The starting design was a 69-residue minibinder that laid two helices against its target, a SprT-like domain-containing protein. All structures and binding effects described here were computed, and none was measured.

Target sequence: MPTTHMTPAQARRETQALLDAHGLTGWKITFGTARTRNGSCCYRTRTINLSRTLMAFRSYDETMDTIRHEVAHALTPGHKHDRVWAAKCRELGGNGQRCNGIADEAKREQLTQLALWVGTCEHGKNFPRHRQPKRLQGWRCRCSEGSSPVTWRKTR

Starting binder sequence: NAALQAAFREFMDKQLDIAIEIIRKEIPKMSSLEEKIAFVDKMNARHDRQERRLAKKLGVKSSVPASSQ

On the binder's first helix, Asp13 formed a salt bridge with target Arg12, Leu16 and Ile20 rested on target Pro8, and Asp17 and Arg24 hydrogen-bonded to the target's backbone. On the second, Val40 lay against target Thr53 and Phe57, Asn44 hydrogen-bonded to target Arg52 and Thr53, and Asp41 and Asp48 paired with target Arg35 and Arg52, respectively. Each candidate carried mutations in the best binder so far, called the parent sequence, and was compared with it.

The first candidate changed arginine 9 to lysine, isoleucine 20 to valine and lysine 36 to arginine, and it was inferior by the score. The original residues had touched target Arg12, Pro8 and Phe57, respectively. Although each mutation kept the residue's chemical class, the candidate could not be placed reliably on the target, so there were no new contacts to explain the decline.

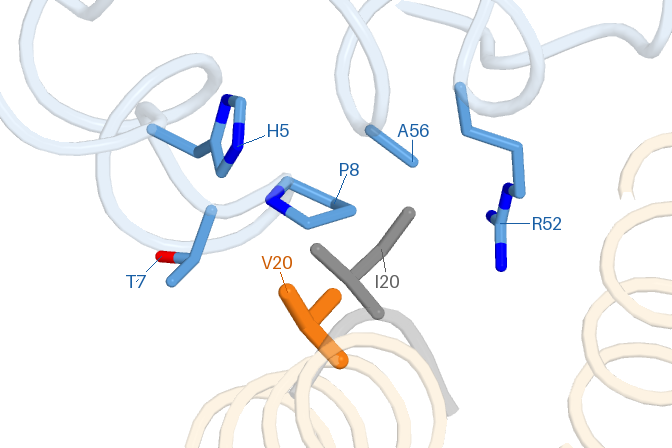
Isoleucine 20 to valine, with the old side chain in gray, the new one in orange and target residues, including Pro8 and Ala56, in blue. Here and below, any dashes link polar atoms that lie close in one sampled model; the text counts only contacts that most of the models share.

Changing arginine 9 to leucine, isoleucine 23 to alanine, aspartate 41 to lysine and aspartate 48 to threonine also gave an inferior score, and no dependable pose emerged. The aspartates had formed salt bridges with target Arg35 and Arg52. Removing both acids and putting a positive charge near Arg35 was a plausible cause, though the mutations were not tested separately.

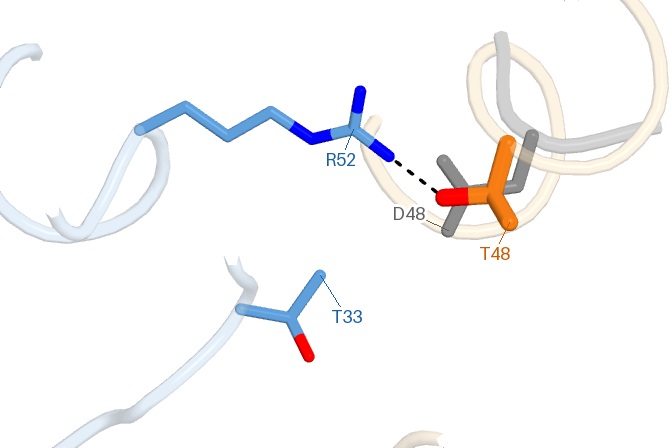
Aspartate 48 to threonine, beside target Thr33 and Arg52.

The single mutation of isoleucine 37 to phenylalanine was far superior by the score. Ile37 had touched target Leu114, whereas the ring lay against target Arg35, Thr53, Leu54 and Phe57. On the other helix, binder Asp13 gained contact with target Ala9, and binder Ile20 with target Met55 and Ala56. The larger, flat side chain probably filled space that isoleucine left open and helped both helices settle. This became the parent sequence.

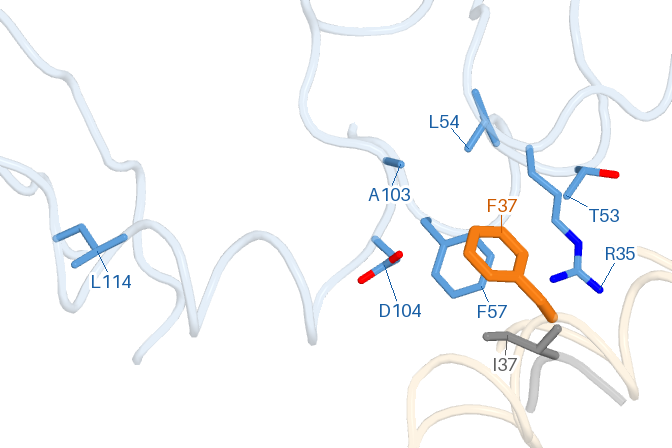
Isoleucine 37 to phenylalanine, among target residues including Arg35, Thr53, Leu54, Phe57 and Leu114.

A candidate combining leucine 16 to isoleucine, glutamate 21 to asparagine, histidine 47 to glutamine and serine 63 to tyrosine was superior by the score. The binder shifted, and position 16 traded target Pro8, Phe31 and Arg52 for Thr7. Asn21 made new hydrogen bonds to target Thr4 and His5, while Gln47, like the histidine, only grazed target Arg52. Tyr63 reached from a loop to cover target Pro8 and Ala9 and hydrogen-bond to Arg52. Binder Arg9 also moved away from the like charge of target Arg12. Any of these changes could have helped, and all four mutations were carried forward.

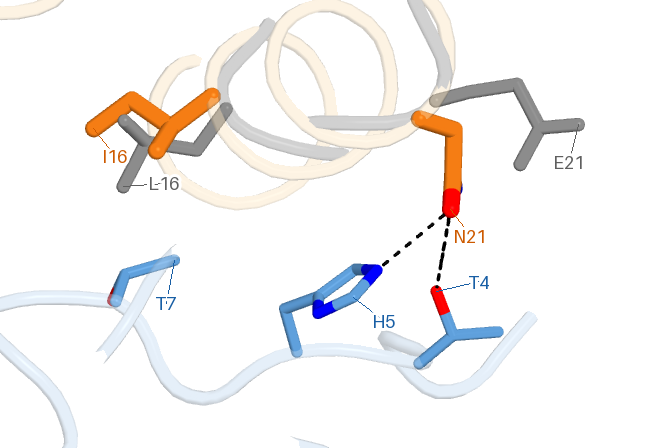
Leucine 16 to isoleucine and glutamate 21 to asparagine near target Thr4, His5 and Thr7, with the old binder laid onto the new pose.

Mutating lysine 14 to methionine, phenylalanine 37 to aspartate and aspartate 48 to glutamate made the design far inferior by the score. Its position on the target became uncertain. Lys14 had made no lasting contact, and glutamate kept the charge that had paired with target Arg52. Suspicion therefore fell mainly on Asp37, a small charged group replacing a ring in largely nonpolar surroundings.

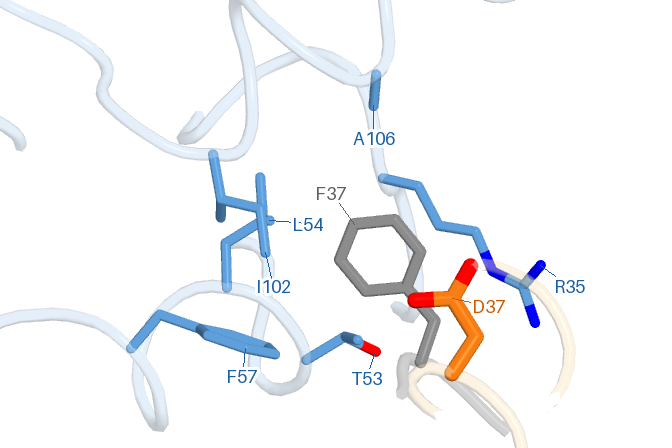
Phenylalanine 37 to aspartate, laid onto the earlier pose near target Arg35, Leu54, Phe57 and Ile102.

The score was also inferior for alanine 19 to methionine, glutamine 47 to tyrosine, lysine 57 to alanine and tyrosine 63 to serine. Met19 and Tyr47 both came to rest on target Arg52, binder position 57 stayed out of the interface, and Ser63 lost the tyrosine's contacts. The pose shifted, returning binder Arg9 to target Arg12. Crowding around Arg52 may have contributed, but no single cause stood out.

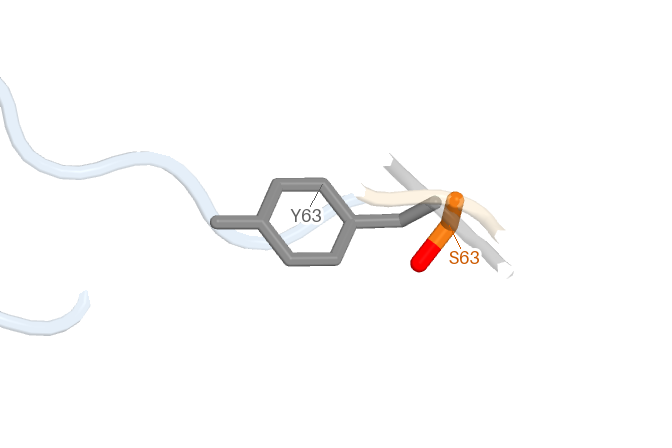
Tyrosine 63 to serine, with the old binder laid onto the new pose and no target residue near enough to draw.

Isoleucine 16 to leucine, valine 40 to isoleucine and tyrosine 63 to serine together proved superior by the score and gave the new parent sequence. As the pose shifted, Leu16 left target Thr7 for Pro8 and Arg52, and Ser63 gave up the tyrosine's hold on the target. Ile40 kept valine's contacts with target Thr53 and Phe57, though not Ala56. Its extra carbon may have improved the fit, but that effect could not be separated from the two reversions. Tyr63 was evidently dispensable in this combination.

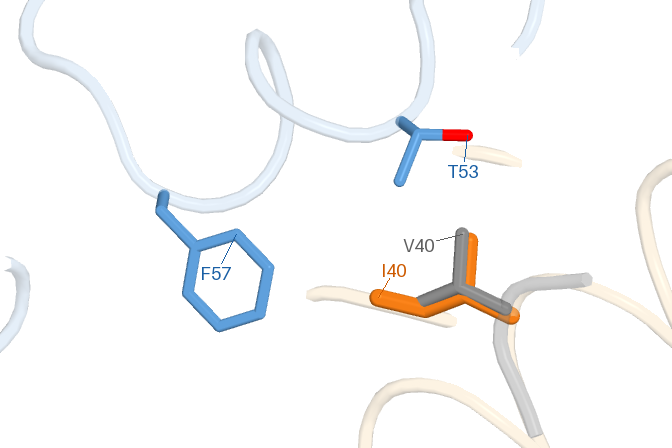
Valine 40 to isoleucine beside target Thr53 and Phe57, with the old binder laid onto the new pose.

With leucine 16 to arginine, leucine 33 to tyrosine and aspartate 41 to glutamine, the next candidate was far inferior by the score. Arg16 still touched target Pro8 but brought a positive charge near target Arg12 and Arg52, and Gln41 lost the salt bridge to target Arg35. Position 33 moved from target Gln113 to Phe57 and Ala106, and binder Arg24 lost its backbone hydrogen bonds. A poorer charge match with this arginine-rich surface was a likely explanation.

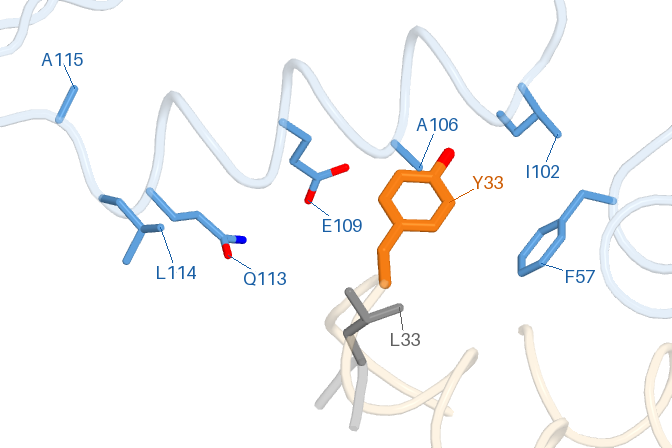
Leucine 33 to tyrosine, with target residues including Phe57, Ala106 and Gln113.

Arginine 9 to glutamate, isoleucine 20 to aspartate and arginine 24 to tyrosine produced an inferior score. Glu9 made no steady contact, despite having the charge to pair with target Arg12. Asp20 hydrogen-bonded to target His5 but no longer touched Met55 or Ala56. Tyr24 stayed against His5 without the arginine's hydrogen bonds to the backbone of target Met6 and Met55. These losses probably outweighed any relief from repulsion.

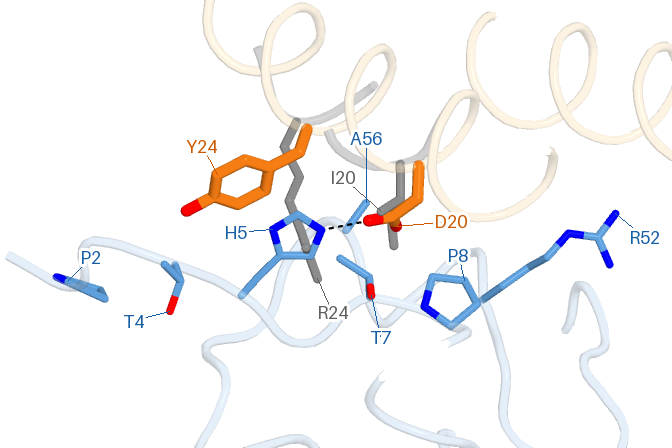
Arginine 24 to tyrosine and isoleucine 20 to aspartate, near target His5, Pro8 and Ala56.

On its own, leucine 16 to tyrosine was inferior by the score. Both side chains lay against target Pro8 and Arg52, so the contacts did not explain the difference. The rigid ring and its polar hydroxyl may simply have suited that space less well than leucine.

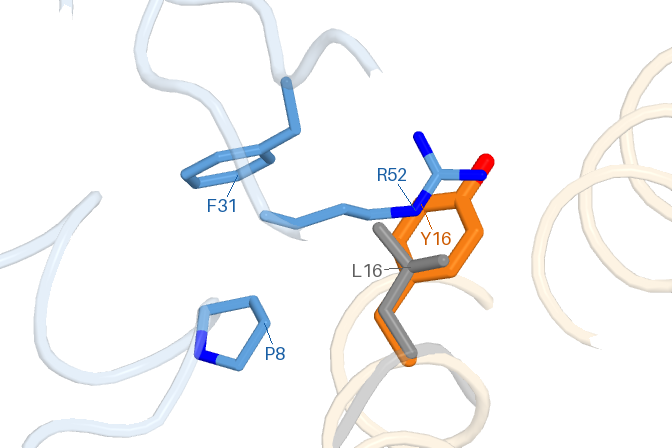
Leucine 16 to tyrosine, beside target Pro8, Phe31 and Arg52.

Changing aspartate 48 to tryptophan left the candidate far inferior by the score. The indole rested on target Thr33 and Arg52, but the salt bridge to Arg52 was gone. So were the backbone hydrogen bonds linking binder Asn44 with target Arg52 and binder Arg24 with target Met6. Because this mutation stood alone, it suggested that added bulk could not replace a compact, well-placed charge here.

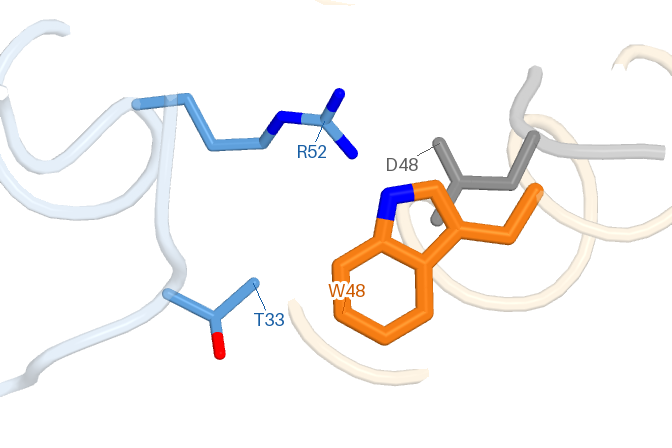
Aspartate 48 to tryptophan, next to target Thr33 and Arg52.

Leucine 33 to methionine was about level by the score, so the parent sequence stayed. The side chain exchanged target Gln113 for Phe57, and binder Leu16 picked up target Phe31. Position 33 seemed able to accept either of these similarly sized nonpolar residues.

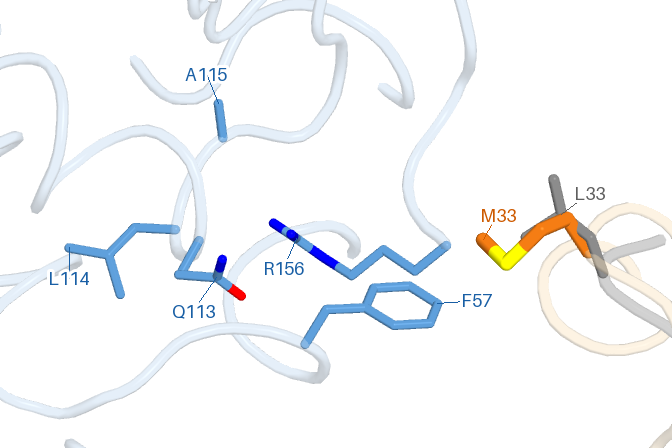
Leucine 33 to methionine, with target residues including Phe57, Gln113 and Leu114.

The candidate with isoleucine 23 to methionine was inferior by the score. Met23 pressed against target Ala56, which isoleucine had only brushed. Meanwhile, neighboring binder Arg24 switched its hydrogen bonding from the backbone of target Met6 and Met55 to that of Arg58. The closer packing may have come at the cost of a better arrangement next door.

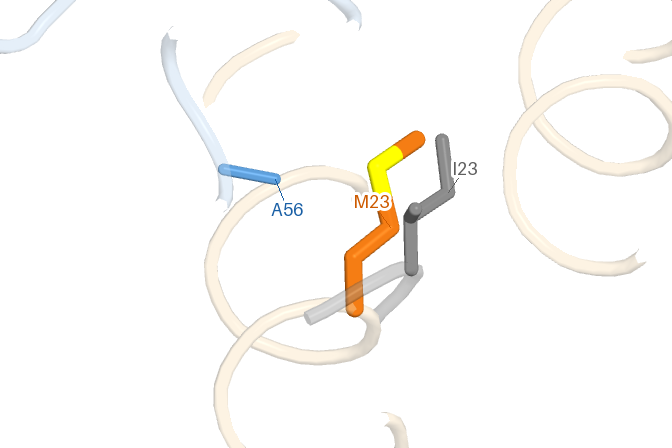
Isoleucine 23 to methionine, beside target Ala56.

The score was essentially unchanged by isoleucine 20 to methionine, which was not kept. Met20 held on to target Pro8 and Met55 and touched Arg52 in place of Ala56. Binder Arg24 lost its backbone bond to target Met6 and gained one to Arg58, but this time retained Met55. The exchanges appeared to balance out.

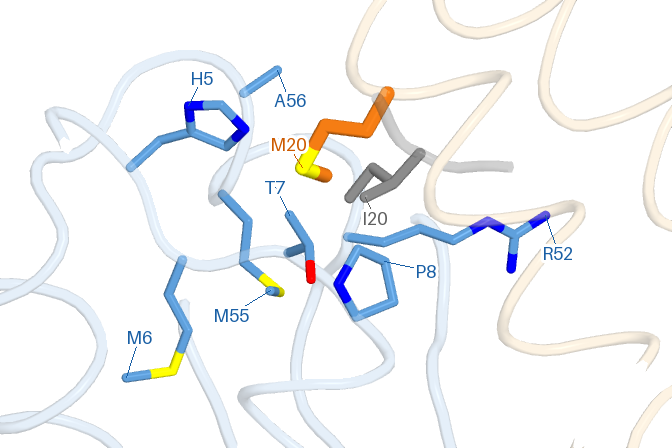
Isoleucine 20 to methionine, among target Pro8, Arg52, Met55 and Ala56.

Arginine 9 to glutamine, serine 31 to lysine and phenylalanine 39 to tyrosine together were comparable by the score, leaving the parent sequence in place. Gln9 still touched target Arg12, now without a like charge, and positions 31 and 39 had no steady contact before or after. The repulsion at Arg9 therefore seemed to cost little.

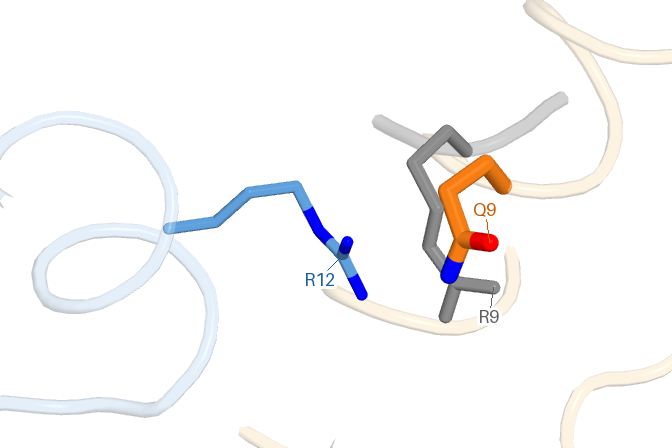
Arginine 9 to glutamine, next to target Arg12.

Combining aspartate 13 to isoleucine, leucine 16 to methionine and phenylalanine 37 to lysine was inferior by the score. In a shifted pose, Ile13 and Met16 both touched target Pro8 and Phe31, and binder Glu10 took over the salt bridge to target Arg12. Lys37 stayed against target Arg35, adding a backbone hydrogen bond, but lost Thr53 and Phe57 and sat near the like charge of target Arg156. Losing the ring plausibly hurt, although its share was not isolated.

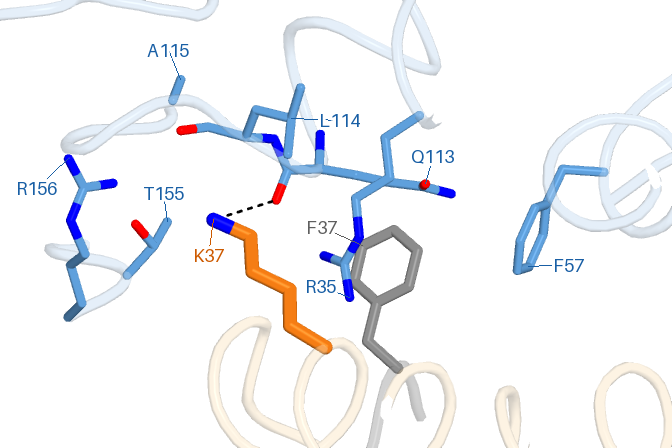
Phenylalanine 37 to lysine, with target residues including Arg35, Phe57 and Arg156.

Isoleucine 20 to leucine roughly tied with the parent sequence by the score and was not adopted. Leucine touched the same target residues, Pro8, Met55 and Ala56, suggesting that the position of the side chain's branch mattered little there.

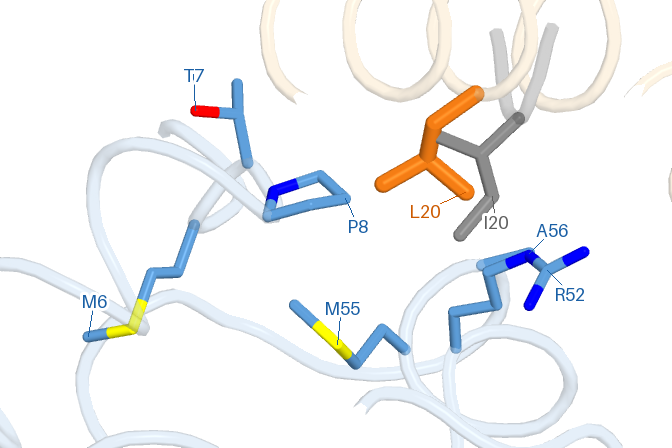
Isoleucine 20 to leucine, near target Pro8, Met55 and Ala56.

The best design overall was the seventh candidate, far superior to the start by the score and with a confidently predicted interface. Its net mutations were glutamate 21 to asparagine, isoleucine 37 to phenylalanine, valine 40 to isoleucine and histidine 47 to glutamine.

Final binder sequence: NAALQAAFREFMDKQLDIAINIIRKEIPKMSSLEEKFAFIDKMNARQDRQERRLAKKLGVKSSVPASSQ

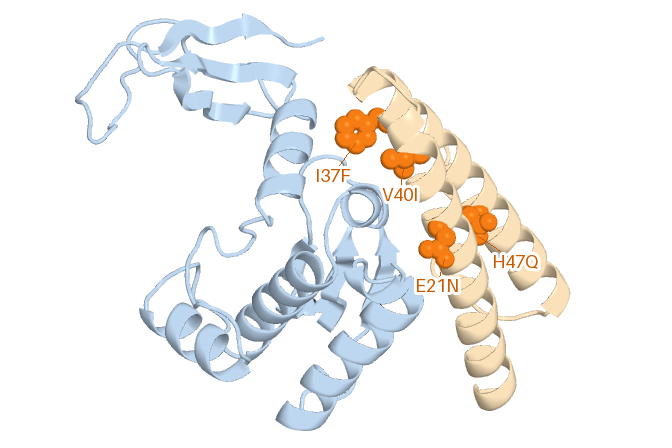
The whole final complex, with the target in pale blue, the binder in pale orange and side chains that differ from the start as orange spheres.

Against this target, the predictions favored a nonpolar center flanked by acids. Phenylalanine at binder position 37 was the only mutation shown to help by itself, and it shared target Thr53 and Phe57 with binder Ile40. Over target Pro8, leucine was preferred to tyrosine at binder position 16, while position 20 accepted isoleucine, leucine or methionine. Binder Asn21 and Gln47 made no steady contact in the final model, so their value remained unclear.

Around that center, the favored design paired binder Asp13 with target Arg12, binder Glu34 and Asp41 with target Arg35, and binder Asp48 with target Arg52, while binder Asp17, Arg24 and Asn44 supplied hydrogen bonds. The predictions argued against tryptophan at binder position 48 and methionine at 23. With less certainty, since those mutations came in groups, they also disfavored removing the acid at 41 or placing a charge at 16, 20 or 37.